Biochemist: The target is the 4Fe-4S dicluster domain-containing protein from Caldiarchaeum subterraneum.

Its sequence: MEPGSTRNIDVSTWRTSKPVINYENCTNCLICWIYCPEPAILVDSSGKVAIDYMHCKGCGICAAECPRKAIAMEVE

The starting minibinder: PPPPNAELFAQKENLKNFKSIFLDLVRKEPGDTAKRMIRNFAILARAALEEKGILDQFEDQVDMLEQEVEKDVDEDTIDIAEEIIDALIQN

Structure prediction before any mutation:
């Protein structure tokens, strides 16, 4: 049955995808920080690169530019 | 937002890996992207120079990168960035 309505309009999709770091491949080179326009990249107390999801707008630049391909975009 | 923890960036092994990648990429990027990359580098570099206690020696160079890059990223700009990276590696 197709009622012809769009009941799945999701008003929470301001960021449709987010970068996720695969730490097996990450070398902490900080190229993602260099490219990030916000920036939305942090280094945590253990010395690992992390994404600041409070400020990330999901542009995908970090995933595209990572020289180790350690960042993938996941649909939210 | 504050810069990343400069201690990680200042480690010699990380700086050597960063140097070749960053310098190659900044030469390839068109104007506005290259300017942003240099500006972000200058923020990291200032923190790393301070961590190593040598910021006073390079403060003018870092200031130039933060301010002058808004005009053009040229060979002189890239040479300044490389000089700072090399100093961080040596100290």
């Amino acid at each position: 049955m197709e009622p012809g309505s769009t009941r799945n309009i999701d008003v929470s999709t301001w960021r449709t995808s987010k970068p996720v770091i695969n730490y097996e491949n990450c070398t902490n080179c900080l190229i993602c920080w260099i490219y990030c326009p916000e920036p939305a990249i942090l280094v945590d107390s253990s010395g690992k690169v992390a994404i600041d999801y409070m400020h990330c707008k999901g542009c995908g630049i970090c995933a595209a530019e990572c020289p180790r391909k350690a960042i993938a975009m996941e649909v939210e | 937002p504050p810069p990343p923890n400069a201690e990680l960036f200042a480690q010699k092994e990380n700086l050597k890996n960063f140097k070749s990648i960053f310098l190659d990429l900044v030469r390839k990027e068109p104007g506005d992207t290259a300017k942003r990359m240099i500006r972000n580098f200058a923020i990291l570099a200032r923190a790393a120079l301070e961590e190593k206690g040598i910021l006073d020696q390079f403060e003018d160079q870092v200031d130039m990168l933060e301010q002058e890059v808004e005009k053009d990223v040229d060979e002189d700009t890239i040479d300044i960035a490389e000089e700072i990276i090399d100093a961080l590696i040596q100290n």

Structural biologist: However plausible they seem, all the structures and binding effects here are predictions, not measurements.

Biochemist: Consider p.Leu8Pro + p.Met37Ile in the binder for the first round. Does it raise, lower, or preserve binding?

Structural biologist: It raises predicted binding, and this variant becomes the reference, the design we build on. In the binder's first helix, Leu8 lies against target Asn28 and Val43, whereas Pro8 meets Thr27, Asn28 and Cys29. In the third helix, Ile37 only grazes target Ile34 and Tyr35, where Met37 made fuller contact. The binder also shifts, bringing its Phe9 onto target Ile31 and Ile34. Neither mutation can take sole credit.

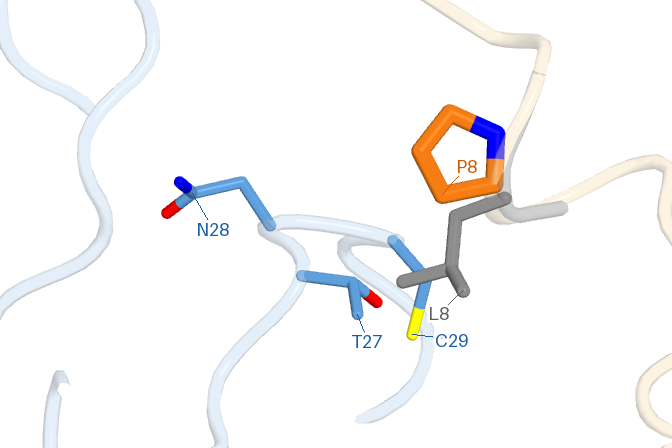
The p.Leu8Pro mutation beside target Thr27, Asn28 and Cys29, with the old side chain gray, the new one orange and target residues blue. These views use one predicted model apiece and draw its polar contacts as dashes; the text follows the consensus of the predictions, so the two can differ.

Biochemist: Would the p.Ala10Leu + p.Ile21Gly variant bind more weakly than the reference, or more strongly?

Structural biologist: More strongly, the prediction says, so both carry forward. Binder position 10 has no lasting target contact either way. In the second helix, Gly21 gives up most of Ile21's contact with target Tyr35 and Glu65, while neighbouring binder Phe22 gains a backbone hydrogen bond to Tyr35. Removing bulk may let the helix settle closer.

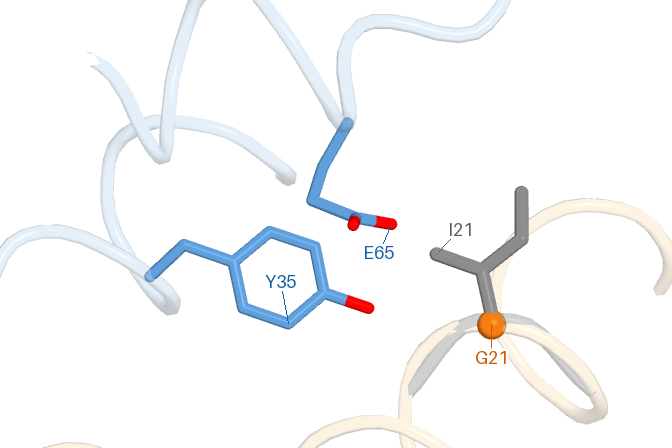
The p.Ile21Gly mutation near target Tyr35 and Glu65.

Biochemist: Assuming p.Ile37Thr + p.Phe41Tyr were built, would it beat the reference?

Structural biologist: Probably not; it is predicted to fall far short. Binder Thr37 keeps Ile37's contact with target Tyr35 and adds hydrogen bonds, but Tyr41 scarcely reaches target Ile34, which Phe41 rests against. The binder sits differently altogether. One or both new hydroxyls may suit this greasy patch poorly.

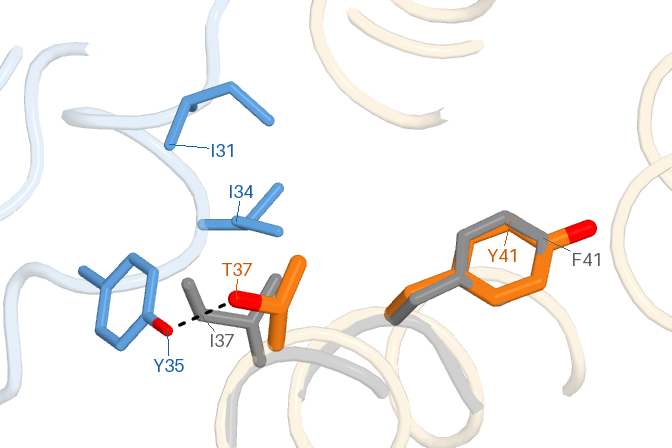
The p.Ile37Thr + p.Phe41Tyr pair with target Ile31, Ile34 and Tyr35.

Biochemist: Suppose someone swapped in p.Phe9Val. Would that be an upgrade?

Structural biologist: No, a large predicted downgrade. Binder Phe9 covers target Ile31 and Ile34, and with valine no reliable binding arrangement emerges. Valine is also hydrophobic, so the ring's reach and breadth probably matter.

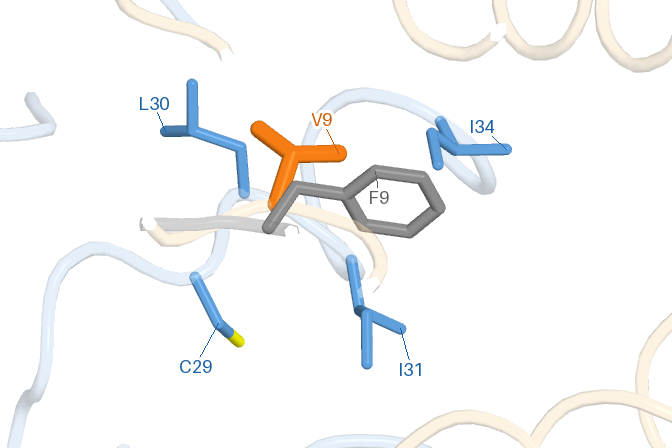
The p.Phe9Val mutation with target Cys29, Leu30, Ile31 and Ile34.

Biochemist: Does p.Phe9Ala + p.Leu25Arg strengthen binding?

Structural biologist: No, predicted binding gets far weaker, and the binder cannot be placed with confidence. It loses the Phe9 ring again, while a charged residue replaces its Leu25 against target Tyr35. Shrinking position 9 could be enough to explain this, so arginine's effect is unclear.

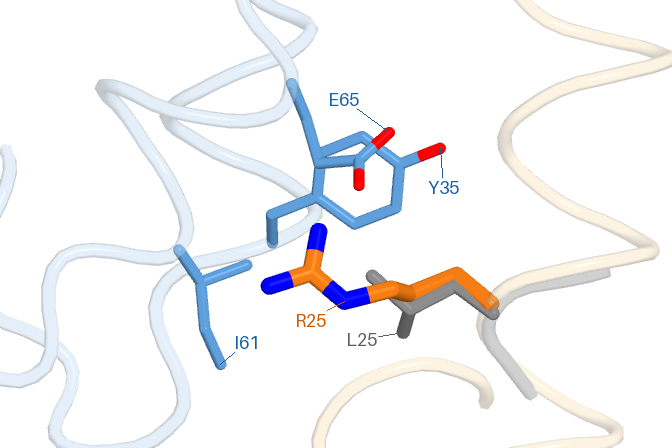
The p.Leu25Arg mutation near target Tyr35, Ile61 and Glu65.

Biochemist: Say we engineered in p.Phe22Leu + p.Ile37Leu. Gain, loss, or no real change?

Structural biologist: A large predicted loss. Binder Phe22 nestles against target Ile34 and Tyr35, with a backbone hydrogen bond to the latter; Leu22 merely brushes target Ile31 as the binder shifts. Leu37 still meets target Tyr35, as Ile37 does. That casts suspicion on position 22, though the pair cannot be separated.

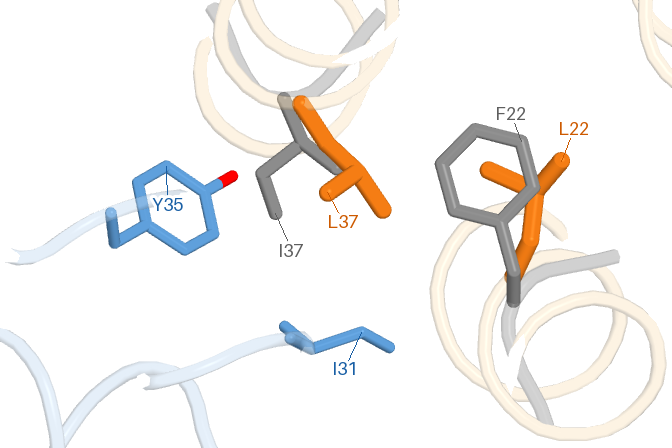
The p.Phe22Leu + p.Ile37Leu pair with target Ile31 and Tyr35.

Biochemist: Consider p.Asn17Leu + p.Thr33Ile. Does it raise, lower, or preserve binding?

Structural biologist: It raises computed binding, and both join the reference. The partners stay the same: binder position 17 touches target Pro67, and position 33 touches target Pro37. Proline rings offer mostly hydrocarbon surface, so nonpolar side chains plausibly suit them better than an amide or hydroxyl does.

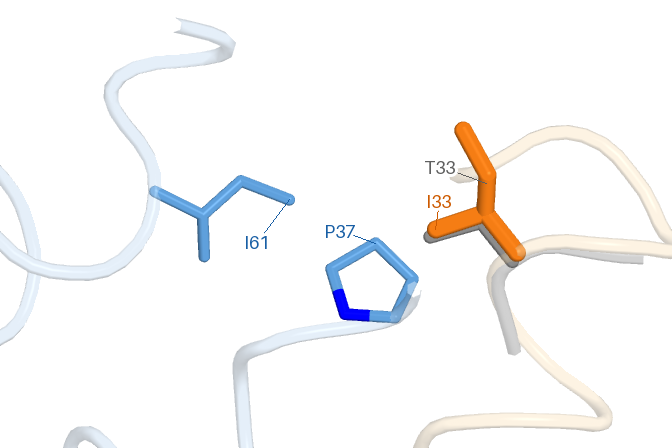
The p.Thr33Ile mutation near target Pro37 and Ile61.

Biochemist: Would p.Asn40Gln + p.Leu44Glu bind more weakly than the reference, or more strongly?

Structural biologist: Far more weakly, by prediction, with no dependable placement. In the binder's third helix, Asn40 lies against target Trp33 and Ile34 and hydrogen-bonds to the backbone of Ile34 and Cys36. Binder Leu44 covers target Leu30 and Ile34. A longer amide may miss those bonds, and burying glutamate's charge is likely costly.

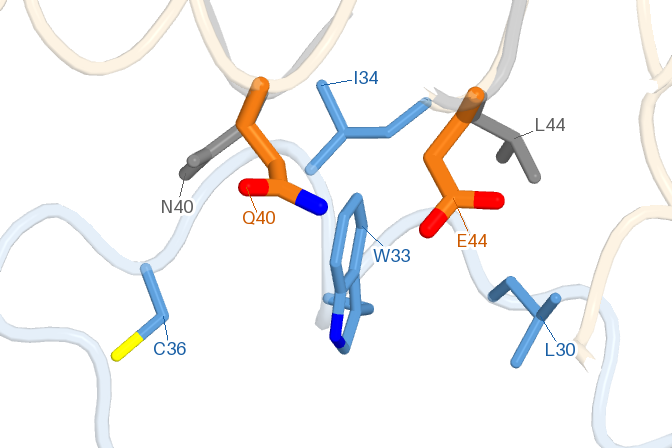
The p.Asn40Gln + p.Leu44Glu pair with target Leu30, Trp33, Ile34 and Cys36.

Biochemist: Assuming p.Leu25Ala were built, would it beat the reference?

Structural biologist: Probably not; expected binding is much poorer. Binder Leu25 spans target Tyr35 and Glu65, while alanine reaches only Tyr35. The binder shifts, its Phe9 leaving target Ile31 and Ile34 and its Phe18 leaving Tyr35, and new contacts elsewhere do not compensate. Leucine's bulk seems to help seat the whole interface.

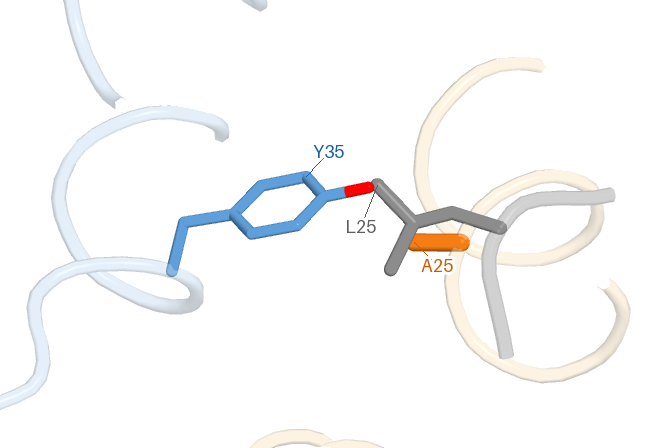
The p.Leu25Ala mutation beside target Tyr35.

Biochemist: Suppose someone swapped in p.Asn40Tyr. An upgrade?

Structural biologist: No, a steep downgrade in modelled binding. Binder Tyr40 still touches target Trp33 and Ile34 and adds Pro39, but forfeits both backbone hydrogen bonds. Again the binder moves, and its Phe9 and Phe18 lose contacts. This site apparently needs a compact amide more than extra surface.

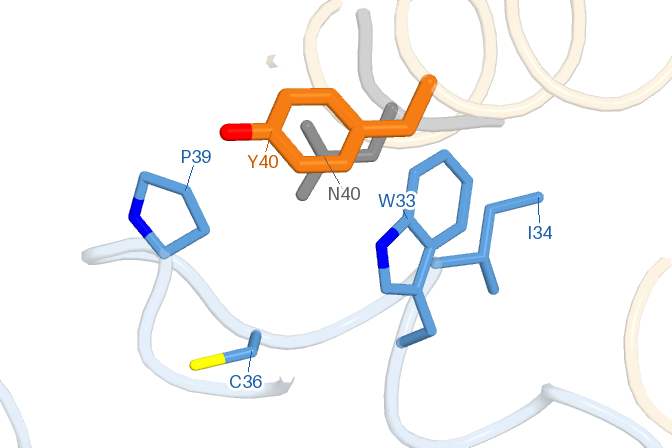
The p.Asn40Tyr mutation with target Trp33, Ile34, Cys36 and Pro39.

Biochemist: Does p.Leu25Ile strengthen binding?

Structural biologist: No, predicted binding stays about the same, and the reference keeps Leu25. Isoleucine reaches the same target residues, Tyr35 and Glu65. Alongside the alanine round, this suggests that hydrophobic volume matters more here than where the side chain branches.

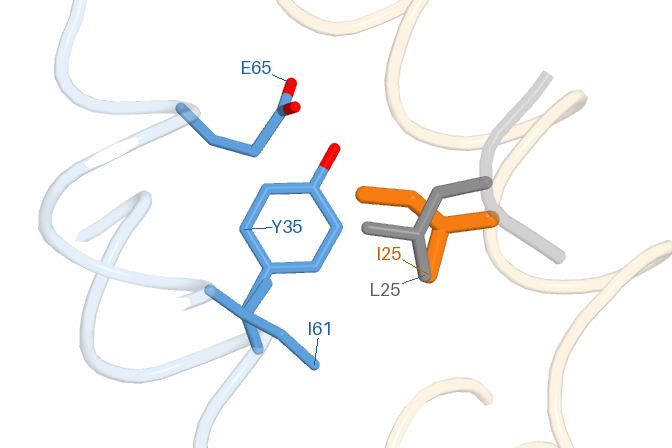
The p.Leu25Ile mutation near target Tyr35, Ile61 and Glu65.

Biochemist: Say we engineered in p.Pro8Ala + p.Ile37Met. Gain, loss, or no real change?

Structural biologist: A large computed loss. Binder Ala8 retains little of proline's contact with target Asn28, while Met37 keeps target Tyr35 and even adds Ile34. These modest differences don't explain so large a drop, or show which mutation causes it.

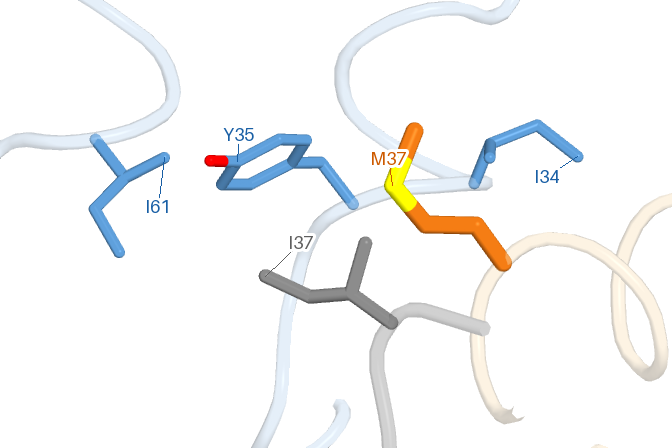
The p.Ile37Met mutation with target Ile34, Tyr35 and Ile61.

Biochemist: Consider p.Glu13Met + p.Phe41Pro. Does it raise, lower, or preserve binding?

Structural biologist: It sharply lowers predicted binding, leaving no trustworthy model of the complex. In the reference, binder Glu13 has no consistent target partner, while Phe41 touches target Ile34. Proline removes that aromatic ring and lacks the backbone hydrogen a helix uses, so it may disrupt the third helix, though Met13 could also contribute.

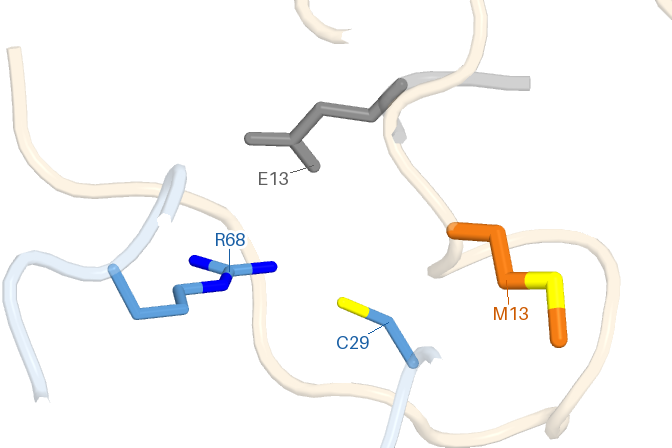
The p.Glu13Met mutation near target Cys29 and Arg68.

Biochemist: Would p.Val26Ile bind more weakly than the reference, or more strongly?

Structural biologist: More strongly, as modelled, making it the new reference. Neither side chain at this second-helix position steadily touches the target. Target Ile34 does trade its contact with binder Phe22 for one with Ile37. The extra carbon might adjust packing within the binder, but the contacts leave the reason open.

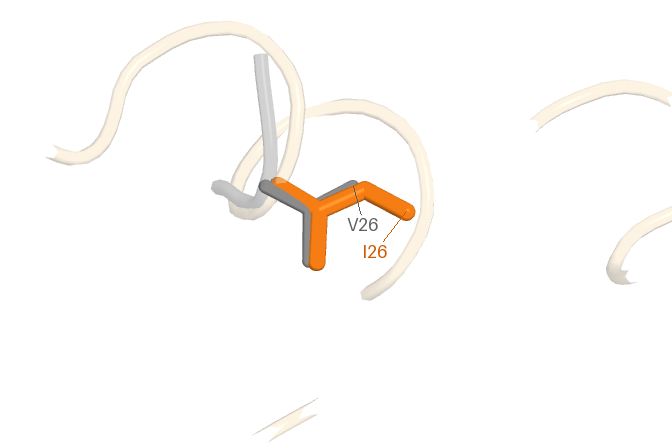
The p.Val26Ile mutation, with no target residue close enough to draw.

Biochemist: Assuming p.Phe18Ile + p.Asn40Gln were built, would it beat the reference?

Structural biologist: Probably not; the prediction puts it far behind. Binder Phe18 spans target Ile31, Ile34 and Tyr35, whereas isoleucine keeps only Ile31. Binder Gln40 stays against target Trp33 and Ile34 but lacks asparagine's backbone hydrogen bonds. Either loss could be responsible.

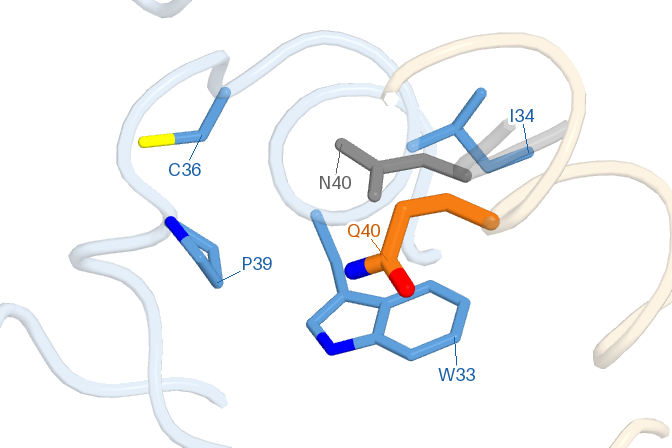
The p.Asn40Gln mutation with target Trp33, Ile34, Cys36 and Pro39.

Biochemist: Suppose someone swapped in p.Phe18Leu alone. Would that be an upgrade?

Structural biologist: No, a major predicted downgrade. Leucine keeps target Ile34 and Tyr35 but misses Ile31, which also loses contact with binder Phe9. Neither aliphatic replacement at position 18 covers all three residues, suggesting that the broad ring is needed to bridge them.

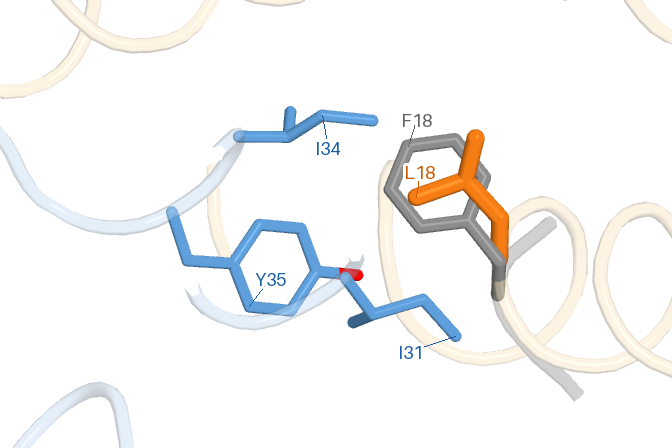
The p.Phe18Leu mutation beside target Ile31, Ile34 and Tyr35.

Biochemist: Which design comes out best overall?

Structural biologist: The one carrying p.Leu8Pro + p.Ala10Leu + p.Asn17Leu + p.Ile21Gly + p.Val26Ile + p.Thr33Ile + p.Met37Ile. It is predicted to bind far better than the starting design, with a confidently modelled interface.

Its sequence: PPPPNAEPFLQKENLKLFKSGFLDLIRKEPGDIAKRIIRNFAILARAALEEKGILDQFEDQVDMLEQEVEKDVDEDTIDIAEEIIDALIQN

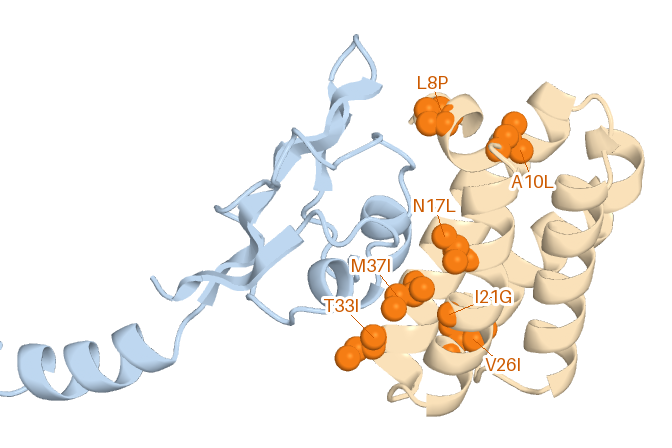
The whole final complex, with the target pale blue, the binder pale orange and side chains that differ from the start as orange spheres.

Biochemist: So what does this target want from a binder?

Structural biologist: The predictions favor hydrophobic cover over target Leu30, Ile31, Trp33, Ile34 and Tyr35. On the binder, that means phenylalanine at 9 and 18, and leucine or isoleucine at 25. Amid that packing, they favor Asn40, whose short amide bonds to the target backbone at Ile34 and Cys36.

With less certainty, because the mutations come in pairs, they favor binder Phe22, Ile37 and Leu44 on the same patch, Pro8 and Phe41 left in place, glycine at 21, and nonpolar residues at 17 and 33 against target Pro67 and Pro37. Binder Ile26 appears to help indirectly.

They argue against shrinking the aromatic rings, trimming position 25 to alanine or enlarging Asn40, and more tentatively against adding charges or hydroxyls to the hydrophobic face or putting proline within the third helix.